Reading an antibody against a Fur family regulator, one substitution at a time

What stands out on this target surface? An arginine on a helix, ringed by the antibody's acids and tyrosines, with lysines to one side and asparagines to the other. The target is a Fur family transcriptional regulator from Galactobacillus timonensis, and the sequence shown may be a single domain of it. The structures and every verdict on binding are computed predictions; nothing here was measured.

Target sequence: RTMKSSKYKQQILHYFEEAKDQRFSASRIYQQMQNDQININLVTVYRNLEKLCEENALIKTMDITGEEALYQYARKDHACMNHIHLYCRRCGRIIHLSDSEMQDLSSFLIKTHGFHLECAHSMLVGLCETCAKEEGEIK

Starting antibody, heavy and light variable domains: VH: DVQLQESGPGLVKPSQSLSLTCTVTGYPISDEDNENWIRQFPGNKLEWMGYIGYDGKTYYNPSLKSRISITRDTSKNQFFLQLNSVTTEDTATYYCAIEIRTDEYWGQGTLVTVSA VL: DIVLTQSPTIMSVSPGEKVTLTCSASSSVDFAEMYWYQQKPGSSPKVWIYSDSNLASGVPARFSGSGSGTSYSLTISSMEAEDAASYFCLQELNNIRTFGGGTKLELK

This is the structural model for those sequences.
């Protein structure tokens, strides 16, 4: 006997498989399903997205404002090996951005300024939290 | 804390309409939530009557067909049930419930008796 | 129309024993969303398990849900006194929801 496979779960996963490098909100998936004439309610979309995350098929992150959950296909391979580094000018510590942080930053710059960030040629210079406190920049 | 409270008449005569209000506190209801009505008959059988969800779309149990109407008013933080042409078989405890993302919250229920 | 049947109507279990509550569908519900609800006397039902196997917030880890086709179950690995309640399965398909008849779980 075959394992249970919800049509909703399968279709939702399919959207992410077709756009593995993009992140989507629950409401965006809901609207895509309505456009495809799949009659699902938004709460059921949320529940299926969470199930796919529990199964490690999707990754859940927050948008750059921290206000909205975004979902992305859980890739095994990394698309960009040369992430932008955060460099502390005082102690020299290098802080690595996660894949989702890199995607957020890159997308934000494209969306707001049309700027196409080149990962291999870029570094952000500032102060780590410890050094910022020591210089009185933050508490 | 999200809390729901049913209100309305506890006694309705056959052939009349049953009208109930659910008042939500602790959460501003939105068009992204599902606002549901459920009833429980004597003998404990449950029936999901219907809900109003995203963009005001409504979904009703086919057994209730055109007798049921569910509406909401976000300015009052309330949603409503109307059940027309009631009979004694509509005697039940009526619950309101709201679904917010993956969470689900229920009222305490209100008994409605349909009798002459 | 899908009918959900829960048997037995009443089940008595000793503390510490494994409990399996069953929900049988009149036809396959492989394409439906399956839920379980717990209801204690004098209280409203509470969602216990959603989307077949996901535990609702605050549900103890001794609970699990499983199934496929026409046969679904809720399992308690070790019965606790607080688990005595009525349990209802529910299926959702095409935004229409149908309850099973319930099983009352009692402490022996």
């Amino acid at each position: 006997r075959t394992m249970k496979s919800s049509k909703y779960k399968q279709q939702i996963l399919h959207y992410f498989e077709e756009a593995k490098d993009q992140r989507f909100s629950a409401s965006r998936i809901y609207q895509q399903m309505q456009n495809d004439q799949i009659n699902i309610n938004l709460v059921t979309v949320y529940r299926n997205l969470e199930k796919l995350c529990e199964e490690n098929a999707l990754i859940k992150t927050m948008d750059i404002t921290g206000e909205e959950a975004l979902y992305q296909y859980a890739r095994k391979d990394h698309a960009c090996m040369n992430h932008i580094h955060l460099y502390c000018r005082r102690c020299g510590r290098i802080i690595h951005l996660s894949d989702s942080e890199m995607q957020d930053l890159s997308s934000f710059l494209i969306k707001t300024h049309g700027f196409h960030l080149e990962c291999a040629h870029s570094m952000l210079v500032g102060l780590c939290e410890t050094c910022a406190k020591e210089e009185g920049e933050i508490k | 804390d999200v809390q729901l409270q049913e209100s309305g008449p506890g006694l309705v005569k056959p052939s009349q309409s049953l009208s109930l209000t659910c008042t939500v506190t602790g959460y501003p209801i939105s068009d992204e939530d599902n606002e549901n009505w459920i009833r429980q008959f004597p003998g404990n059988k449950l029936e999901w009557m219907g809900y109003i969800g995203y963009d005001g779309k409504t979904y009703y149990n086919p057994s209730l067909k055109s007798r049921i109407s569910i509406t909401r008013d976000t300015s009052k933080n309330q949603f409503f049930l109307q059940l027309n042409s009631v009979t004694t078989e509509d005697t039940a405890t009526y619950y309101c419930a709201i679904e917010i993302r993956t969470d689900e919250y229920w009222g305490q229920g209100t008994l409605v008796t349909v009798s002459a | 129309d899908i009918v959900l049947t829960q048997s037995p109507t009443i089940m008595s279990v000793s503390p510490g024993e494994k409990v399996t509550l069953t929900c049988s569908a009149s036809s396959s519900v492989d394409f439906a969303e399956m839920y379980w609800y717990q209801q204690k006397p004098g209280s409203s039902p509470k969602v216990w398990i959603y989307s077949d196997s996901n535990l609702a917030s605050g549900v103890p880890a001794r609970f699990s849900g499983s199934g496929s086709g026409t046969s679904y179950s809720l399992t308690i690995s070790s019965m606790e006194a607080e688990d005595a309640a009525s349990y209802f399965c529910l299926q959702e398909l095409n935004n229409i929801r149908t309850f099973g008849g319930g099983t009352k779980l009692e402490l022996k």

Where does the antibody sit? Numbering runs sequentially along each chain. The arginine is target R47. In the starting model, heavy E99 and E104 form salt bridges with it, and light Y35 and Y50 lie against it. Light D52 pairs with target K51, while heavy N34, Y51 and Y59 and light E92 and N95 hydrogen-bond around target N39 and N41. Each trial below alters the parent sequence, meaning the best design so far.

Trial 1: what if heavy K57→S and heavy E99→I are made together? In CDR-H2, K57 hydrogen-bonds to target Q34. In CDR-H3, E99 rests on V43 and forms a salt bridge with R47.
Prediction: the pair is deleterious, and the parent sequence stays. The new contacts are not modelled reliably. Isoleucine has no charge to offer R47, a likely part of the loss, though the two substitutions are not separated.

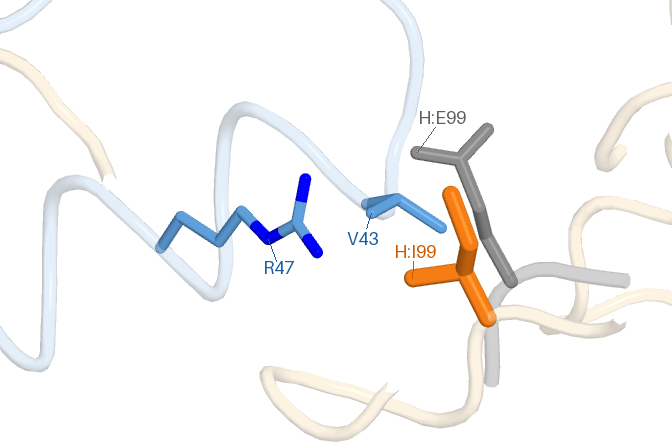
Close-up of heavy E99→I, with the old side chain gray, the new one orange and target V43 and R47 blue. In every panel, a dashed line is a polar contact in that particular model; the text follows the consensus of the predictions, so the two can differ.

Trial 2: can the CDR-H3 loop take heavy T102→P? T102 lies against target Y46, R47 and E50.
Prediction: computed binding goes down, so T102 remains. The model gives no dependable placement for the proline. Proline is rigid and lacks threonine's hydroxyl, so it may suit this spot poorly.

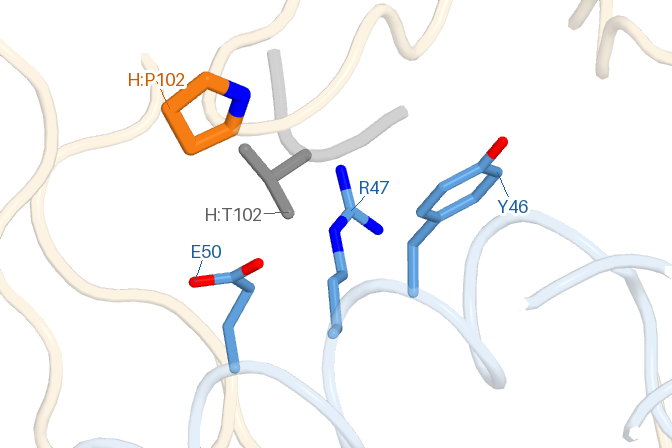
Close-up of heavy T102→P, laid onto the earlier design's pose, with target Y46, R47 and E50.

Trial 3: what do heavy E32→T and light Y35→S do together? E32, in CDR-H1, touches target L42. Y35, in CDR-L1, both hydrogen-bonds to R47 and lies against it.
Prediction: the double variant ranks lower than the parent sequence, which is kept. Its contacts are too uncertain to describe. Serine is far smaller than tyrosine and has no aromatic ring to cover R47, which probably contributes; the share of E32→T is unknown.

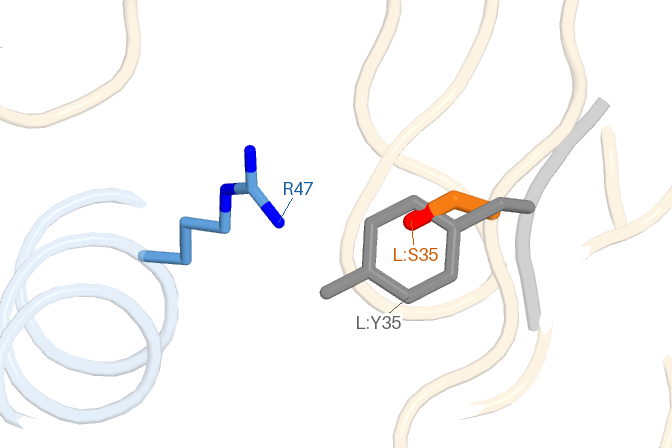
Close-up of light Y35→S beside target R47.

Trial 4: how does a set of four fare, heavy T102→Y with light E33→N, Y50→Q and N95→M? T102 lies on Y46, R47 and E50. E33 hydrogen-bonds to S6 and N48 and touches T44. Y50, a framework residue, covers R47. N95, in CDR-L3, hydrogen-bonds to N39 and N41 and to the backbone of N39.
Prediction: the set underperforms in silico, and none of it is carried forward. No trustworthy new contacts emerge. Methionine's nonpolar side chain cannot replace the hydrogen bonds of N95, one plausible cost among four changes.

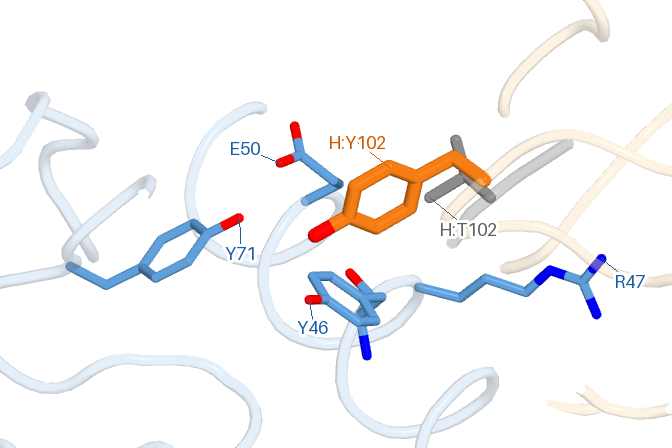
Close-up of heavy T102→Y, laid onto the earlier design's pose, with target Y46, R47, E50 and Y71.

Trial 5: is light N95→D, alone, a small enough change to pass? The asparagine hydrogen-bonds to target N39 and N41 and to the N39 backbone.
Prediction: it is deleterious, and N95 stays. How the aspartate would sit is unclear. The two side chains are close in size, so the added negative charge is the likelier problem.

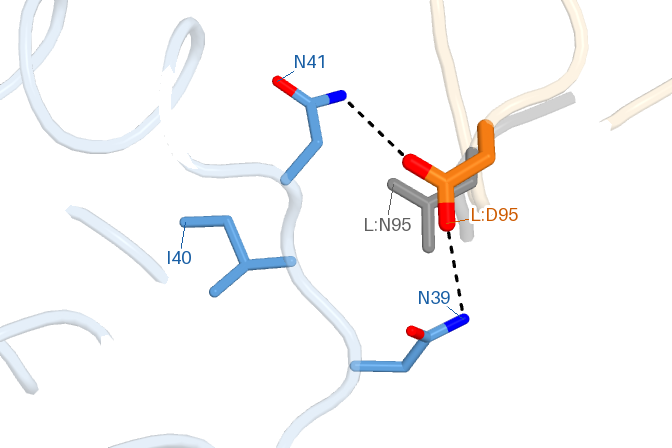
Close-up of light N95→D with target N39, I40 and N41.

Trial 6: what about heavy T102→Y with light D52→W? T102 touches Y46, R47 and E50, and D52, in CDR-L2, forms a salt bridge with K51.
Prediction: the pair ranks lower, leaving the parent sequence unchanged. The model does not settle on new contacts. Tryptophan carries no charge to pair with K51, which may explain part of the drop; T102→Y could also contribute.

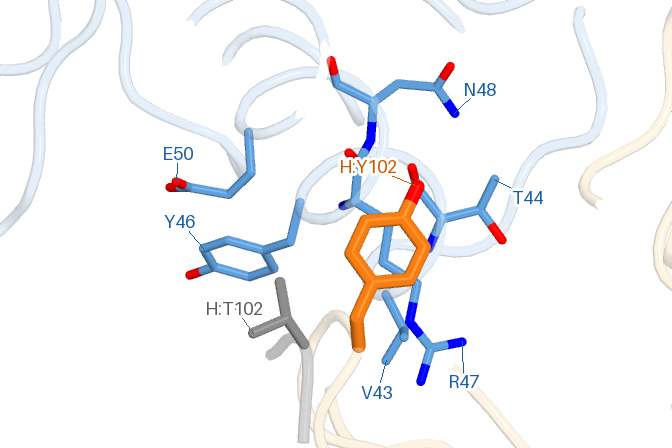
Close-up of heavy T102→Y, laid onto the earlier design's pose, with target V43, T44, Y46, R47, N48 and E50.

Trial 7: can heavy N34→L and light E33→K be combined? N34 hydrogen-bonds to N41 and rests on V43. E33 hydrogen-bonds to S6 and N48 and touches T44.
Prediction: computed binding goes down, and both original residues are retained. The replacements have no reliable placement. Leucine's side chain cannot hydrogen-bond to N41, a probable cost, but the pair is not resolved further.

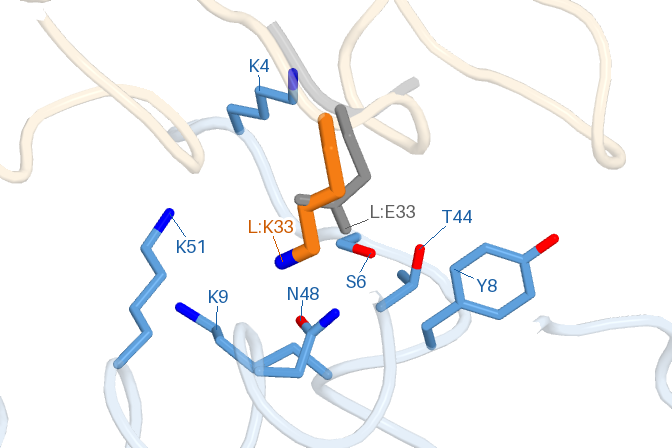
Close-up of light E33→K, laid onto the earlier design's pose, with target K4, S6, Y8, K9, T44, N48 and K51.

Trial 8: does heavy Y54→Q weaken CDR-H2? The tyrosine lies against target Y30 and L42.
Prediction: it is beneficial, and Q54 enters the parent sequence. The glutamine touches the same two residues, while light N95 loses its hydrogen bond to the N39 side chain. These contacts do not explain the gain.

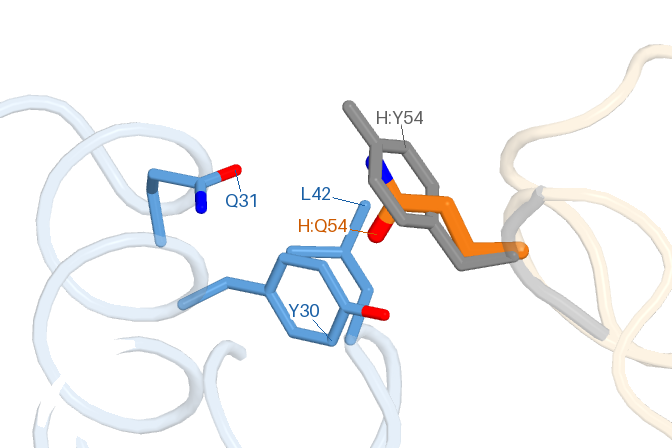
Close-up of heavy Y54→Q with target Y30, Q31 and L42.

Trial 9: does a larger aromatic help at light F31→W? The phenylalanine, in CDR-L1, rests on target K7.
Prediction: it is neutral, so F31 stays. The tryptophan also rests on K7, and neighboring light D30 now touches K4. Swapping one aromatic for another may simply preserve the main contact.

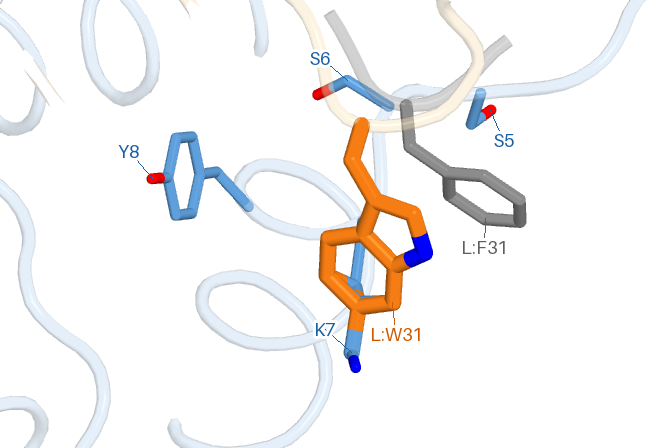
Close-up of light F31→W with target S5, S6, K7 and Y8.

Trial 10: what if light F31→W returns with light S51→V, D52→E and N54→T? F31 rests on K7. The S51 backbone hydrogen-bonds to K51. D52 now forms salt bridges with K4 and K51, and N54 touches K51.
Prediction: the group outperforms the parent sequence in silico, and all four are carried forward. W31 reaches K7, Y8 and I38, V51 lies on R47 and K51, and T54 hydrogen-bonds to E54, but E52 has no steady contact. Hydrogen bonds from the light A32 backbone to K4 and from light Y35 to R47 disappear, as does E33's contact with T44. Broader aromatic contact by W31 may help, yet that substitution alone was neutral, so the credit stays with the group.

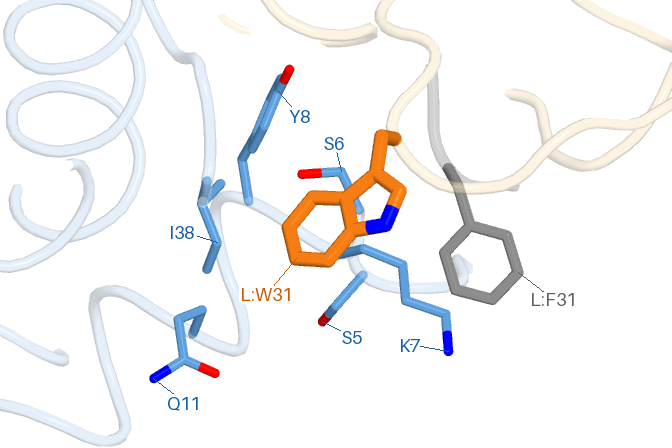
Close-up of light F31→W with target S5, S6, K7, Y8, Q11 and I38.

Trial 11: is heavy E104→D, one carbon shorter, tolerated? The glutamate in CDR-H3 forms a salt bridge with R47.
Prediction: it ranks higher, and D104 joins the parent sequence. The aspartate keeps the charge but makes no steady contact, while light Y50 now also touches E50. Losing a salt bridge does not explain a gain, so the cause stays open.

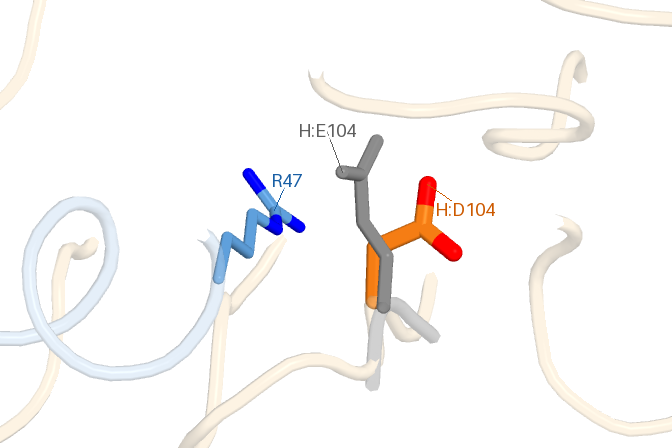
Close-up of heavy E104→D with target R47.

Trial 12: how do heavy Y59→H and E99→Y combine with light S53→R and N95→R? Y59 hydrogen-bonds to N39, and E99 touches V43 and pairs with R47. S53 hydrogen-bonds to K51, and N95 to N41 and the N39 backbone.
Prediction: the set is strongly deleterious, and the parent sequence holds. The new contacts cannot be assigned. Adding positive charge near K51 while removing the acid beside R47 is a likely source of repulsion, though no single substitution can be blamed.

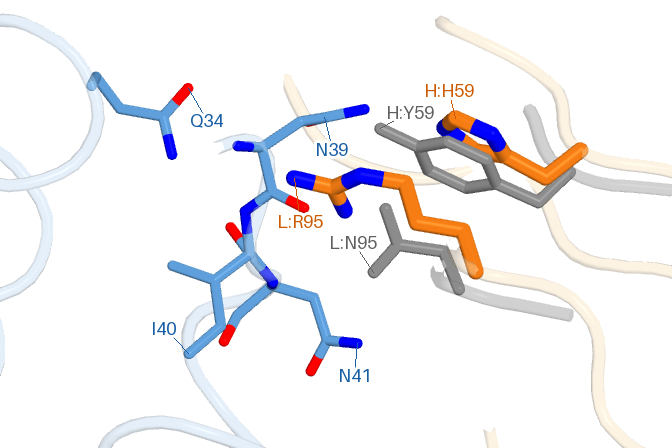
Close-up of light N95→R and heavy Y59→H, laid onto the earlier design's pose, with target Q34, N39, I40 and N41.

Trial 13: what do light V29→D and T54→N do together? The V29 backbone hydrogen-bonds to K4, and T54 hydrogen-bonds to and touches E54.
Prediction: computed binding goes up, and both enter the parent sequence. D29 keeps its backbone bond to K4. N54, the starting residue restored, hydrogen-bonds to the E50 backbone and touches K51. Light D30 gains a backbone-to-backbone hydrogen bond with K7, though heavy Q54 loses one to the L42 backbone. An added acid near K4 plausibly helps, but the pair is not separated.

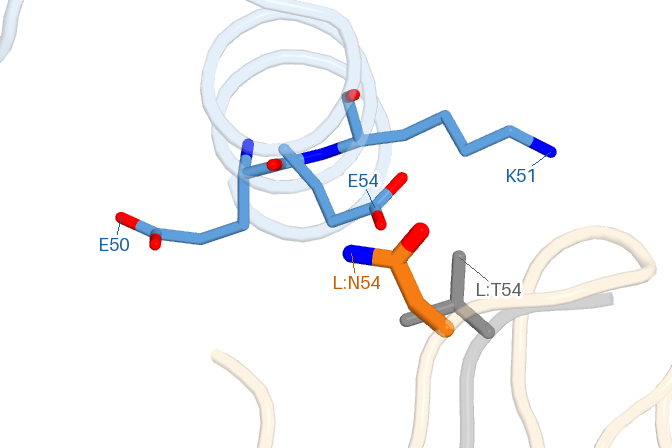
Close-up of light T54→N with target E50, K51 and E54.

Trial 14: can light D30→R work in CDR-L1? The aspartate touches K7 and shares a backbone-to-backbone hydrogen bond with it.
Prediction: it is strongly deleterious, and D30 remains. The arginine has no dependable placement. Reversing the charge beside K7 probably creates repulsion.

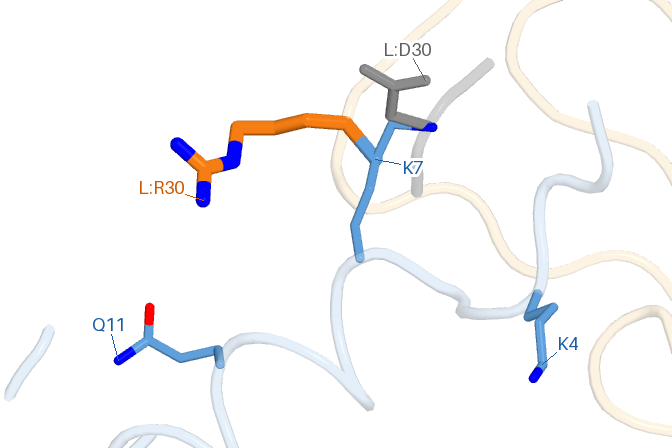
Close-up of light D30→R with target K4, K7 and Q11.

Which design leads overall? The one from trial 13, predicted to rank far above the start, with moderate confidence in its modelled interface. It differs by heavy Y54→Q and E104→D, and light V29→D, F31→W, S51→V and D52→E: VH: DVQLQESGPGLVKPSQSLSLTCTVTGYPISDEDNENWIRQFPGNKLEWMGYIGQDGKTYYNPSLKSRISITRDTSKNQFFLQLNSVTTEDTATYYCAIEIRTDDYWGQGTLVTVSA VL: DIVLTQSPTIMSVSPGEKVTLTCSASSSDDWAEMYWYQQKPGSSPKVWIYVESNLASGVPARFSGSGSGTSYSLTISSMEAEDAASYFCLQELNNIRTFGGGTKLELK

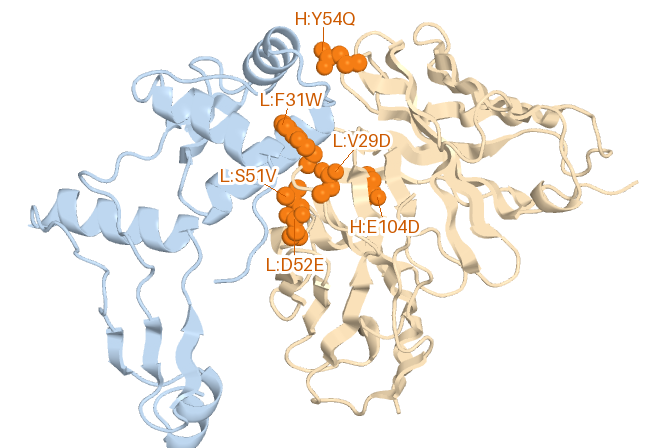
The whole final complex, target pale blue and binder pale orange, with side chains that differ from the start as orange spheres.

What does this target want from a binder? Around R47, the predictions favor keeping the acid at heavy E99 and the tyrosines at light Y35 and Y50, although their replacements were tried only in groups. At heavy 104, the shorter acid is preferred. Threonine suits heavy 102: proline alone lowers the ranking, and tyrosine appears only in losing groups.

And beside the asparagines? They favor neutral, polar light N95. Aspartate alone is worse there, and methionine and arginine fall within losing sets. Heavy N34 and Y59 also supply hydrogen bonds, with less certain individual weight. Against Y30 and L42, heavy Q54 is preferred to tyrosine.

What suits the lysines K4, K7 and K51? Acids on the light chain: D30 is the clearest case, while D29 and E52 arrived in winning groups. W31 gives broad contact but showed no benefit alone. The main thing to avoid is positive charge facing these lysines, most clearly at light 30.